A binder for this site on the DUF3887 domain-containing protein of Helicobacter bilis faces a mixed surface. Hydrophobic side chains on helices and loops lie among polar groups, whose burial is costly unless new hydrogen bonds replace those made with water. The structures and binding outcomes described here are all computed predictions, with no affinity measurements behind them.

Target sequence: MRKMFVSCVASAMLFGVFSGCGSAVPSCDDKAVQDVLTTIIQDQLDSMQIVRKDDDNMTYKYSTFMTEKVEEQAKKVVCKAQVAITDKRNNGVLSEQFIHYSARMTDDKQSVYVELLQPLSFGGFGFDDE

Starting 64-residue minibinder: DEEVEKQYEEEKRYGFNFFVKFRGMSEEEARKLLNQPDYQRKLRKIVEAMVNGGSVDDFGVKVQ

Folding the sequences together gives this model.
Amino acid sequence: MRKMFVSCVASAMLFGVFSGCGSAVPSCDDKAVQDVLTTIIQDQLDSMQIVRKDDDNMTYKYSTFMTEKVEEQAKKVVCKAQVAITDKRNNGVLSEQFIHYSARMTDDKQSVYVELLQPLSFGGFGFDDE
Amino acid sequence: DEEVEKQYEEEKRYGFNFFVKFRGMSEEEARKLLNQPDYQRKLRKIVEAMVNGGSVDDFGVKVQ
């Protein structure tokens, strides 16, 4: 079984004007990481027609951050956290579930690269089965 | 893959219940949505990632 993460796998870069602070390995709770997570989650929920990506009434809050692994050669942290998706209008919770993700800086230190390691499930939304 | 197919059918069942019970779709509309070929392809990719432990991931890279 491979122990080493190969950094060239699935490397895709989006450019931006983000000025990194120079950290080689992001923290699981970094704001930049959370912002990318929100974008990834919004895209998934929109594609499943659960929440439209332009819905300004939904908030995405992260808590219970846990570092599961630091892959030092890849300069990547593997994380677990809880996401709470809430409707601002009534404080109703649409979903509250744990997610697993990874984060690393791009080599040019302009961006964070974030992967959601398991997609969200319909089972985490509303009341699934009693 | 047998595990992927089992999970896919579960996600369709959960999705149907979500659309009907929480979104107020008619059952006919929810079935039509869940049976659209493009929707099925997307949901199957999501389920493959859930089962095999990967991201859905030509889309998992964002810049911030």
């Amino acid at each position: 079984m491979r122990k080493m993460f190969v950094s060239c796998v699935a490397s895709a870069m989006l450019f931006g004007v983000f000025s990194g602070c120079g950290s080689a390995v992001p923290s699981c709770d970094d704001k930049a990481v959370q912002d990318v997570l929100t974008t990834i989650i919004q895209d998934q929920l929109d594609s499943m027609q659960i929440v439209r990506k332009d819905d300004d009434n939904m908030t995405y809050k992260y808590s219970t951050f846990m570092t599961e692994k630091v892959e030092e050669q890849a300069k990547k942290v593997v994380c677990k956290a809880q996401v709470a998706i809430t409707d601002k209008r009534n404080n109703g919770v649409l979903s509250e579930q744990f997610i697993h993700y990874s984060a690393r800086m791009t080599d040019d230190k302009q961006s964070v690269y974030v992967e959601l390691l398991q997609p969200l499930s319909f089972g985490g939304f509303g009341f699934d089965d009693e | 893959d047998e595990e992927v197919e089992k999970q896919y059918e579960e996600e369709k069942r959960y999705g149907f219940n979500f659309f009907v019970k929480f979104r107020g779709m008619s059952e006919e509309e929810a079935r039509k949505l869940l049976n659209q070929p493009d929707y099925q392809r997307k949901l199957r990719k999501i389920v493959e990632a859930m089962v095999n432990g990967g991201s859905v991931d030509d889309f998992g890279v964002k810049v911030q």

Initially, binder Tyr14, Phe18 and Phe19 on helix 1 gather around target Phe122. Binder helix 3 covers target Met48 and Pro119, while helix 4 reaches target Ile40 and Tyr113. Each design edits the running best and is compared with it.

The first design puts methionine in place of Phe59 and leucine in place of Gly60, on binder helix 4, and predicted binding is improved. Where the phenylalanine only grazed target Ile40, methionine rests against target Val36, Thr39 and Ile40 and forms a backbone hydrogen bond with Val114. The leucine meets target Ser111 and Tyr113. Helix 4 appears better seated, and both edits are carried forward.

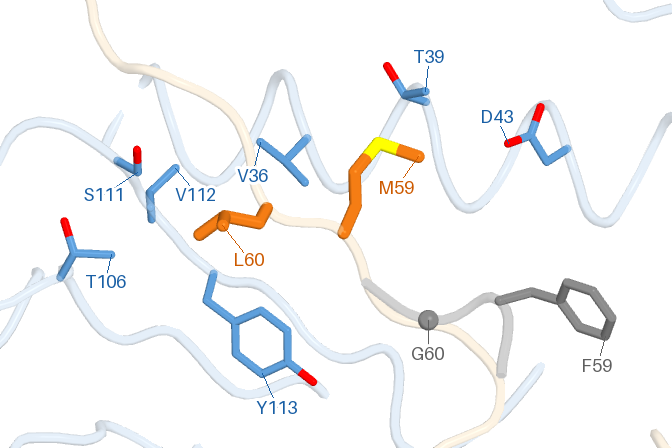
Binder Met59 and Leu60 (orange) and the overlaid old residues (gray), with target residues (blue) including Val36, Thr39 and Tyr113. Each close-up shows one of several predicted models, with close polar atoms joined by dashes; the text follows the consensus of the predictions, so the two can differ.

With histidine in place of Arg13 and tryptophan in place of Met59 in the binder, predicted binding is greatly reduced. No reliable complex emerges. The bulky indole may not fit where methionine met target Val36, Thr39 and Ile40, although the helix 1 edit could also contribute.

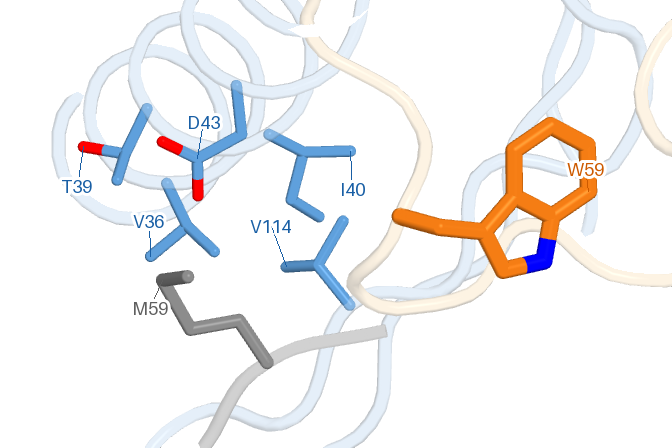
Tryptophan in place of binder Met59, overlaid on the earlier pose beside target Val36, Thr39 and Ile40.

A design with histidine in place of Tyr14, methionine in place of Gly15, tyrosine in place of Ile46 and glutamine in place of Val56 has reduced predicted binding. The new tyrosine on helix 3 hydrogen-bonds to target Gln44 and Leu120, and the methionine reaches target Ile50 and Phe122. However, binder Glu11 loses its hydrogen bonds to target Ser121 and Phe122, and binder position 56 its backbone bond to target Leu116. These losses may outweigh the gains.

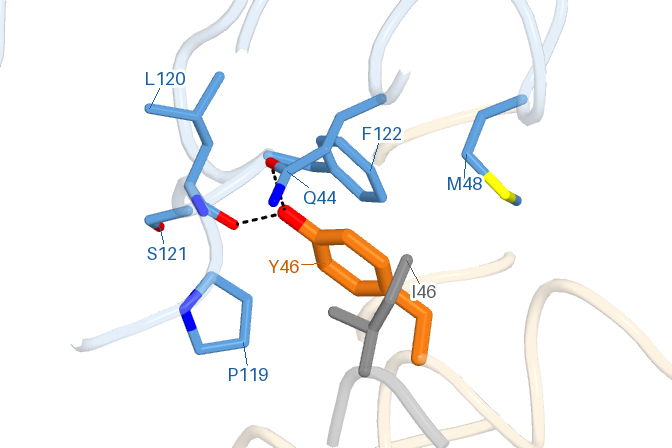
Tyrosine in place of binder Ile46, with target Gln44, Pro119, Leu120 and Phe122.

Methionine in place of Phe19, leucine in place of Phe22 and histidine in place of Met50 are together predicted to be deleterious to the binder. Position 19 lets go of target Gln49 and Phe122, position 22 keeps target Leu94 but loses Phe127, and histidine only skims target Pro119 and Ser121. Thinner hydrophobic coverage is the likely cause.

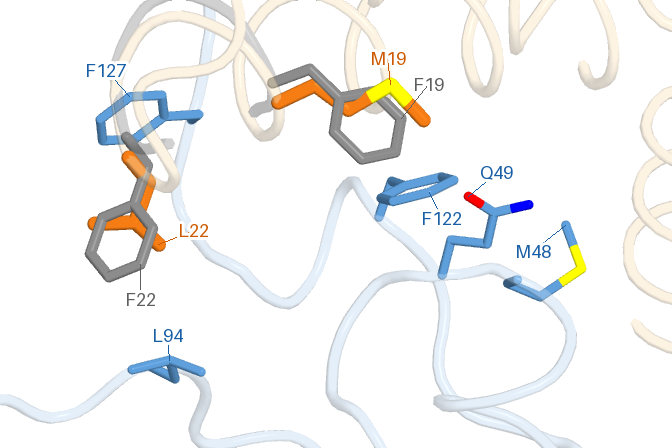
Leucine in place of binder Phe22 and methionine in place of Phe19, with target Gln49, Leu94, Phe122 and Phe127.

For a binder with histidine in place of Tyr14 and threonine in place of Tyr39, the predicted effect is negative. Histidine preserves the contacts with target Phe122 and Gly123, which points to the helix 3 edit. Threonine seems too short to reproduce the tyrosine's packing against target Met48 or its hydrogen bond to that residue's backbone.

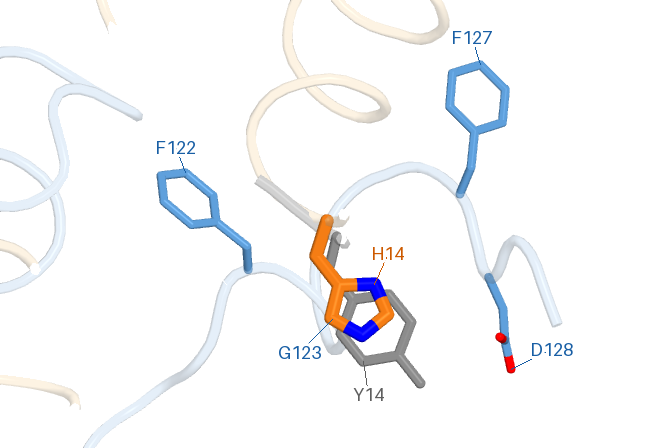
Histidine in place of binder Tyr14, with target Phe122 and Gly123.

Serine in place of Asp57 and lysine in place of Asp58, on binder helix 4, are predicted to be neutral as a pair and are not retained. Serine keeps the backbone hydrogen bond to target Leu116. Lysine loses a hydrogen bond to target Tyr113 but still lies against it and Glu115, so neither carboxylate appears essential.

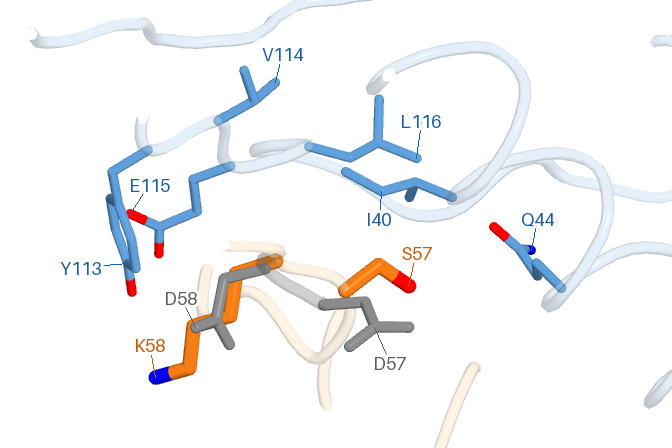
Serine in place of binder Asp57 and lysine in place of Asp58, with target Tyr113, Glu115 and Leu116.

When the binder takes threonine in place of Phe19 and histidine in place of Leu60, predicted binding is sharply reduced. Without a dependable pose, the new contacts are unknown. Both edits make a nonpolar contact more polar, and small threonine probably cannot cover target Gln49 and Phe122 as the ring did.

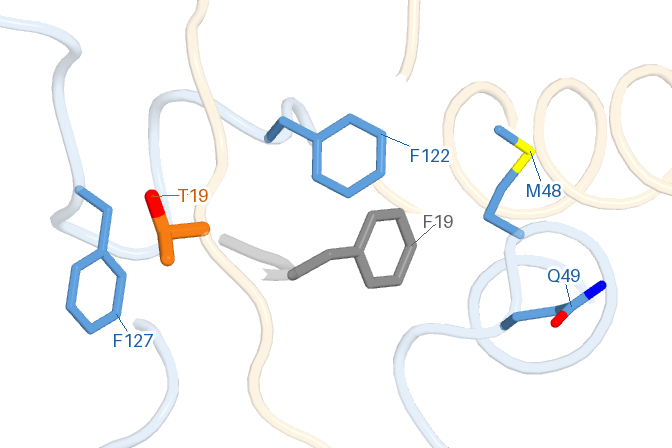
Threonine in place of binder Phe19, overlaid on the earlier pose beside target Gln49 and Phe122.

Methionine in place of Ser55, in a binder loop, and isoleucine in place of Asp58 have a strongly negative predicted effect. The binder's placement is again uncertain. Serine only brushed target Glu115 to Leu117, and the aspartate's hydrogen bond to target Tyr113 was dispensable earlier, so the old contacts do not explain the decline.

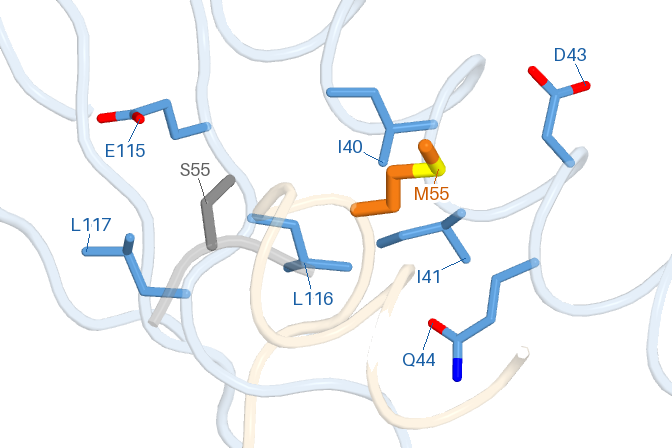
Methionine in place of binder Ser55, overlaid on the earlier pose beside target Glu115, Leu116 and Leu117.

A design with isoleucine in place of Phe22, threonine in place of Ser55 and glutamine in place of Asp57 leaves predicted binding essentially unchanged. Isoleucine gives up target Phe127 and most contact with Leu94, while threonine meets target Glu115 and glutamine hydrogen-bonds to target Asp43. These changes may cancel, and the running best stands.

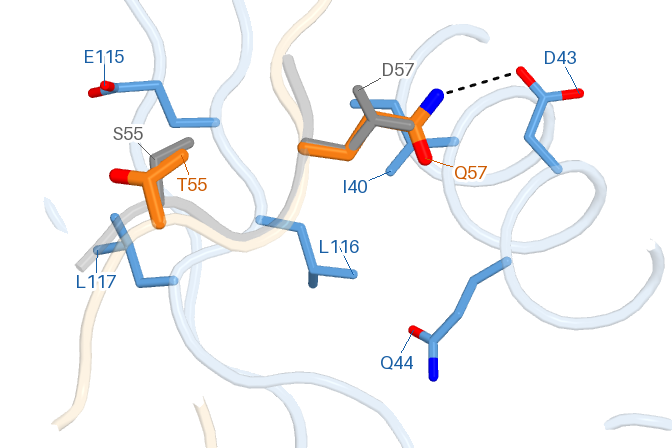
Glutamine in place of binder Asp57 and threonine in place of Ser55, with target Asp43 and Glu115.

Proline in place of Glu2, asparagine in place of Tyr14, methionine in place of Ile46 and glutamine in place of Asp57 are jointly predicted to be beneficial to the binder. The contacts offer no clear reason. Position 2 stays off the interface, asparagine still meets target Phe122 and Gly123, methionine target Met48 and Pro119, and glutamine target Ile40 and Leu116. All four edits enter the running best.

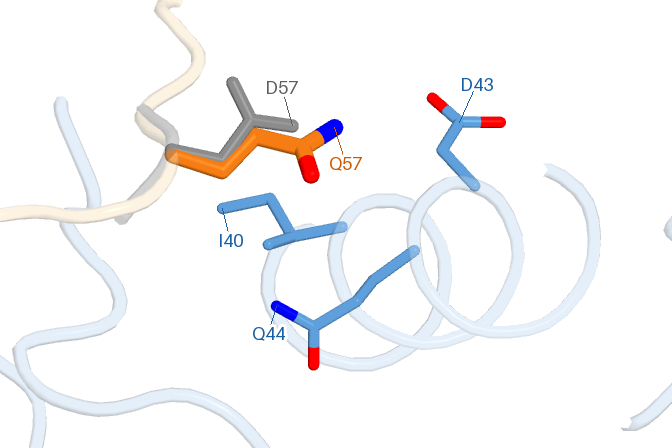
Glutamine in place of binder Asp57, with target Ile40, Asp43 and Gln44.

With alanine in place of Gly15, methionine in place of Phe22 and alanine in place of Val63, the design's predicted binding is improved. Binder Ala15 adds a methyl group against target Phe122 and may steady helix 1. The flexible methionine reaches target Phe127 as well as Leu94 and Gly126. Binder position 63 releases target Gln110 to Val112, while binder Gly54 gains a backbone hydrogen bond to target Leu117 and binder Met46 reaches target Phe122. The edits are kept together, with their separate shares unresolved.

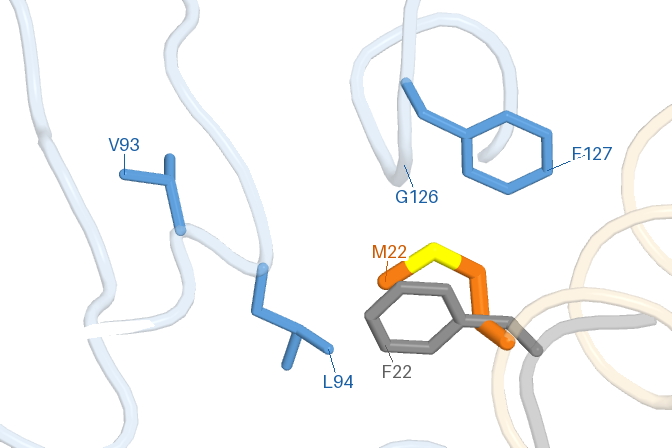
Methionine in place of binder Phe22, with target Leu94, Gly126 and Phe127.

Giving the binder valine in place of Lys21 and histidine in place of Ser55 reduces predicted binding. Valine loses the long lysine chain's contact with target Phe127. Histidine touches the target as lightly as serine did, but binder Gly54 loses its bond to target Leu117, and binder Val56 its packing against target Ile40 and Leu116, suggesting a disturbed loop.

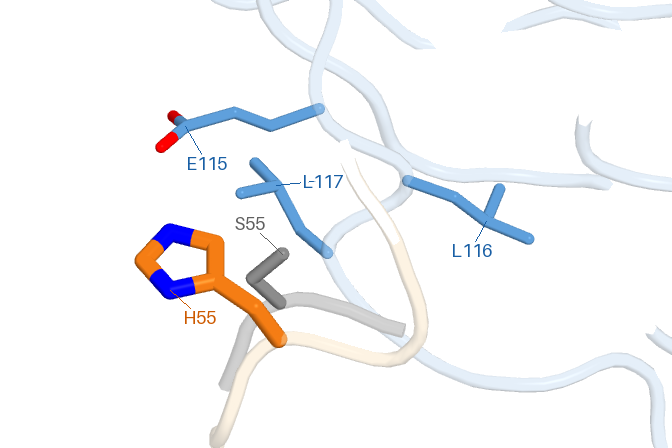
Histidine in place of binder Ser55, with target Glu115, Leu116 and Leu117.

Phenylalanine in place of Tyr39, threonine in place of Val56, glutamate in place of Gln57 and serine in place of Leu60 are predicted to be highly deleterious to the binder. Lacking a hydroxyl, phenylalanine cannot bond to the backbone of target Met48. Binder positions 56 and 57 detach from target Ile40 and Leu116. The leucine had by now settled against target Asp43 and Gln44, whereas serine meets Glu115. A more polar helix 4 seems poorly suited to this partly hydrophobic patch.

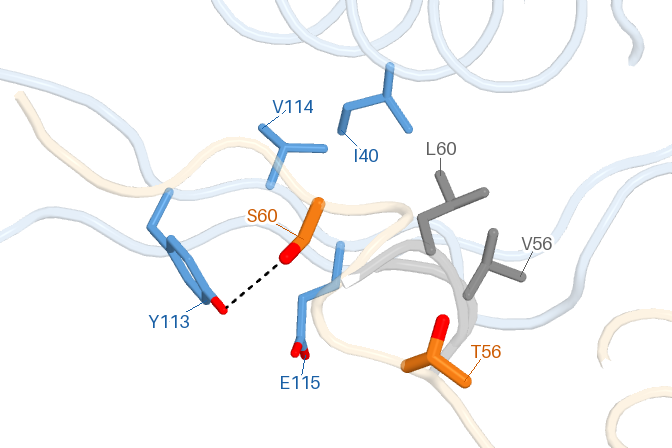
Threonine in place of binder Val56 and serine in place of Leu60, with the old binder overlaid, near target Ile40 and Glu115.

For tyrosine in place of Phe19 and tyrosine in place of Lys42 in the binder, the predicted effect is strongly negative. Binder Tyr19 hydrogen-bonds to the backbone of target Met48, and binder Tyr42 lies against target Ser47 and Met48. Meanwhile, binder Tyr39 and Leu43 lose their hold on that methionine, so the new groups may be displacing better partners.

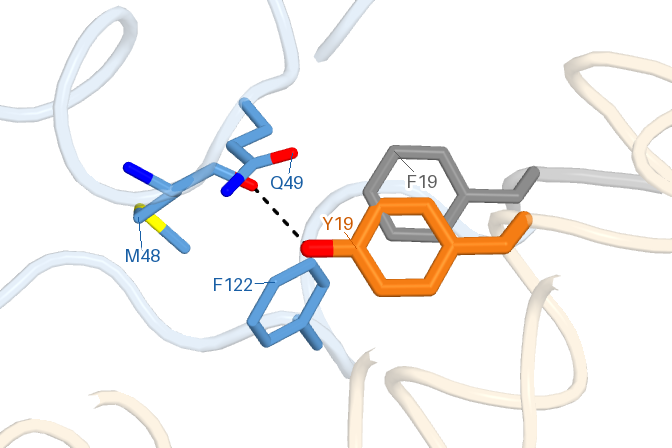
Tyrosine in place of binder Phe19, with target Met48, Gln49 and Phe122.

In a design with tryptophan in place of Arg23, proline in place of Lys42, methionine in place of Ala49 and phenylalanine in place of Gly54, predicted binding is greatly reduced. The binder shifts on the target. Tryptophan trades the arginine's hydrogen bond to target Ile50 for packing, and phenylalanine loses the glycine's bond to target Leu117. Methionine still meets target Pro119, but the new proline leaves target Met48 and may distort helix 3.

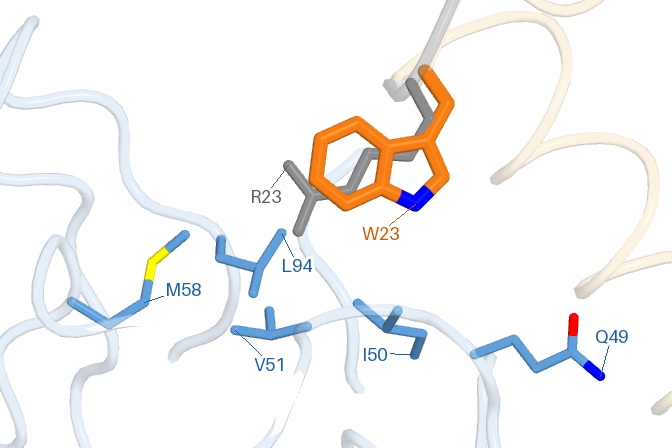
Tryptophan in place of binder Arg23, with target Gln49, Ile50 and Val51.

Glutamate in place of Lys32, on binder helix 2, and leucine in place of Lys45, on helix 3, improve predicted binding and are kept. Neither position holds a lasting contact with the target before or after, so contacts do not explain the gain. An effect on the binder's own fold or charge is possible.

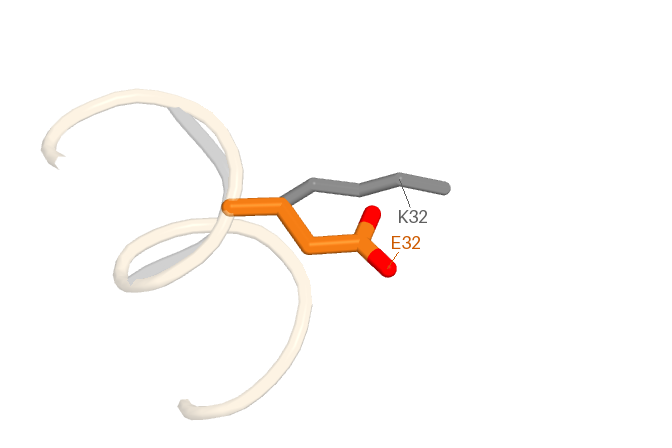
Glutamate in place of binder Lys32, with no target residue near enough to show.

This design is the best overall, with a confidently modelled interface and predicted binding greatly improved over the start. Its retained edits give Pro2, Asn14, Ala15, Met22, Glu32, Leu45, Met46, Gln57, Met59, Leu60 and Ala63.

Final sequence: DPEVEKQYEEEKRNAFNFFVKMRGMSEEEARELLNQPDYQRKLRLMVEAMVNGGSVQDMLVKAQ

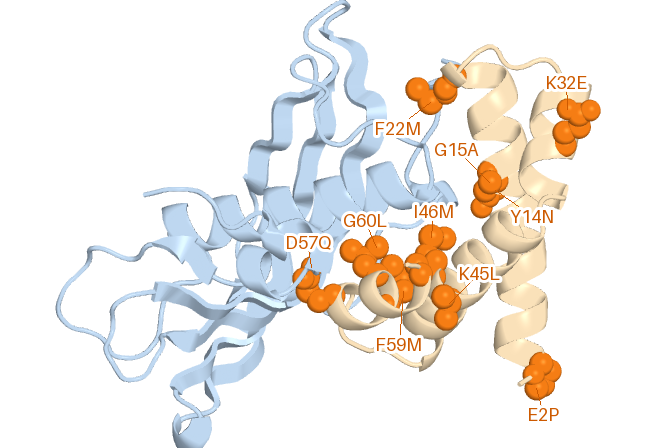
The final complex, with the target pale blue, the binder pale orange and side chains that differ from the start as orange spheres.

The predictions favor a hydrophobic enclosure for target Phe122, built from binder Phe18, Phe19, Leu43, Met46 and a small Ala15. Long, flexible binder Lys21 and Met22 reach target Phe127, while nonpolar binder Ala49, Met50 and Val56 cover target Pro119, the valine also meeting Ile40 and Leu116. Hydrogen bonds frame this core: binder Glu11 to target Ser121 and Phe122, and binder Arg23, Tyr39 and the Val56 backbone to the target backbone at Ile50, Met48 and Leu116, respectively. Binder positions 14 and 57 accept neutral amides.

The predictions disfavor replacing binder Phe19 or Tyr39, putting polar side chains at positions 56 or 60, and adding large ones to the loop at 54 and 55. Because every edit was tested alongside others, these preferences remain inferences.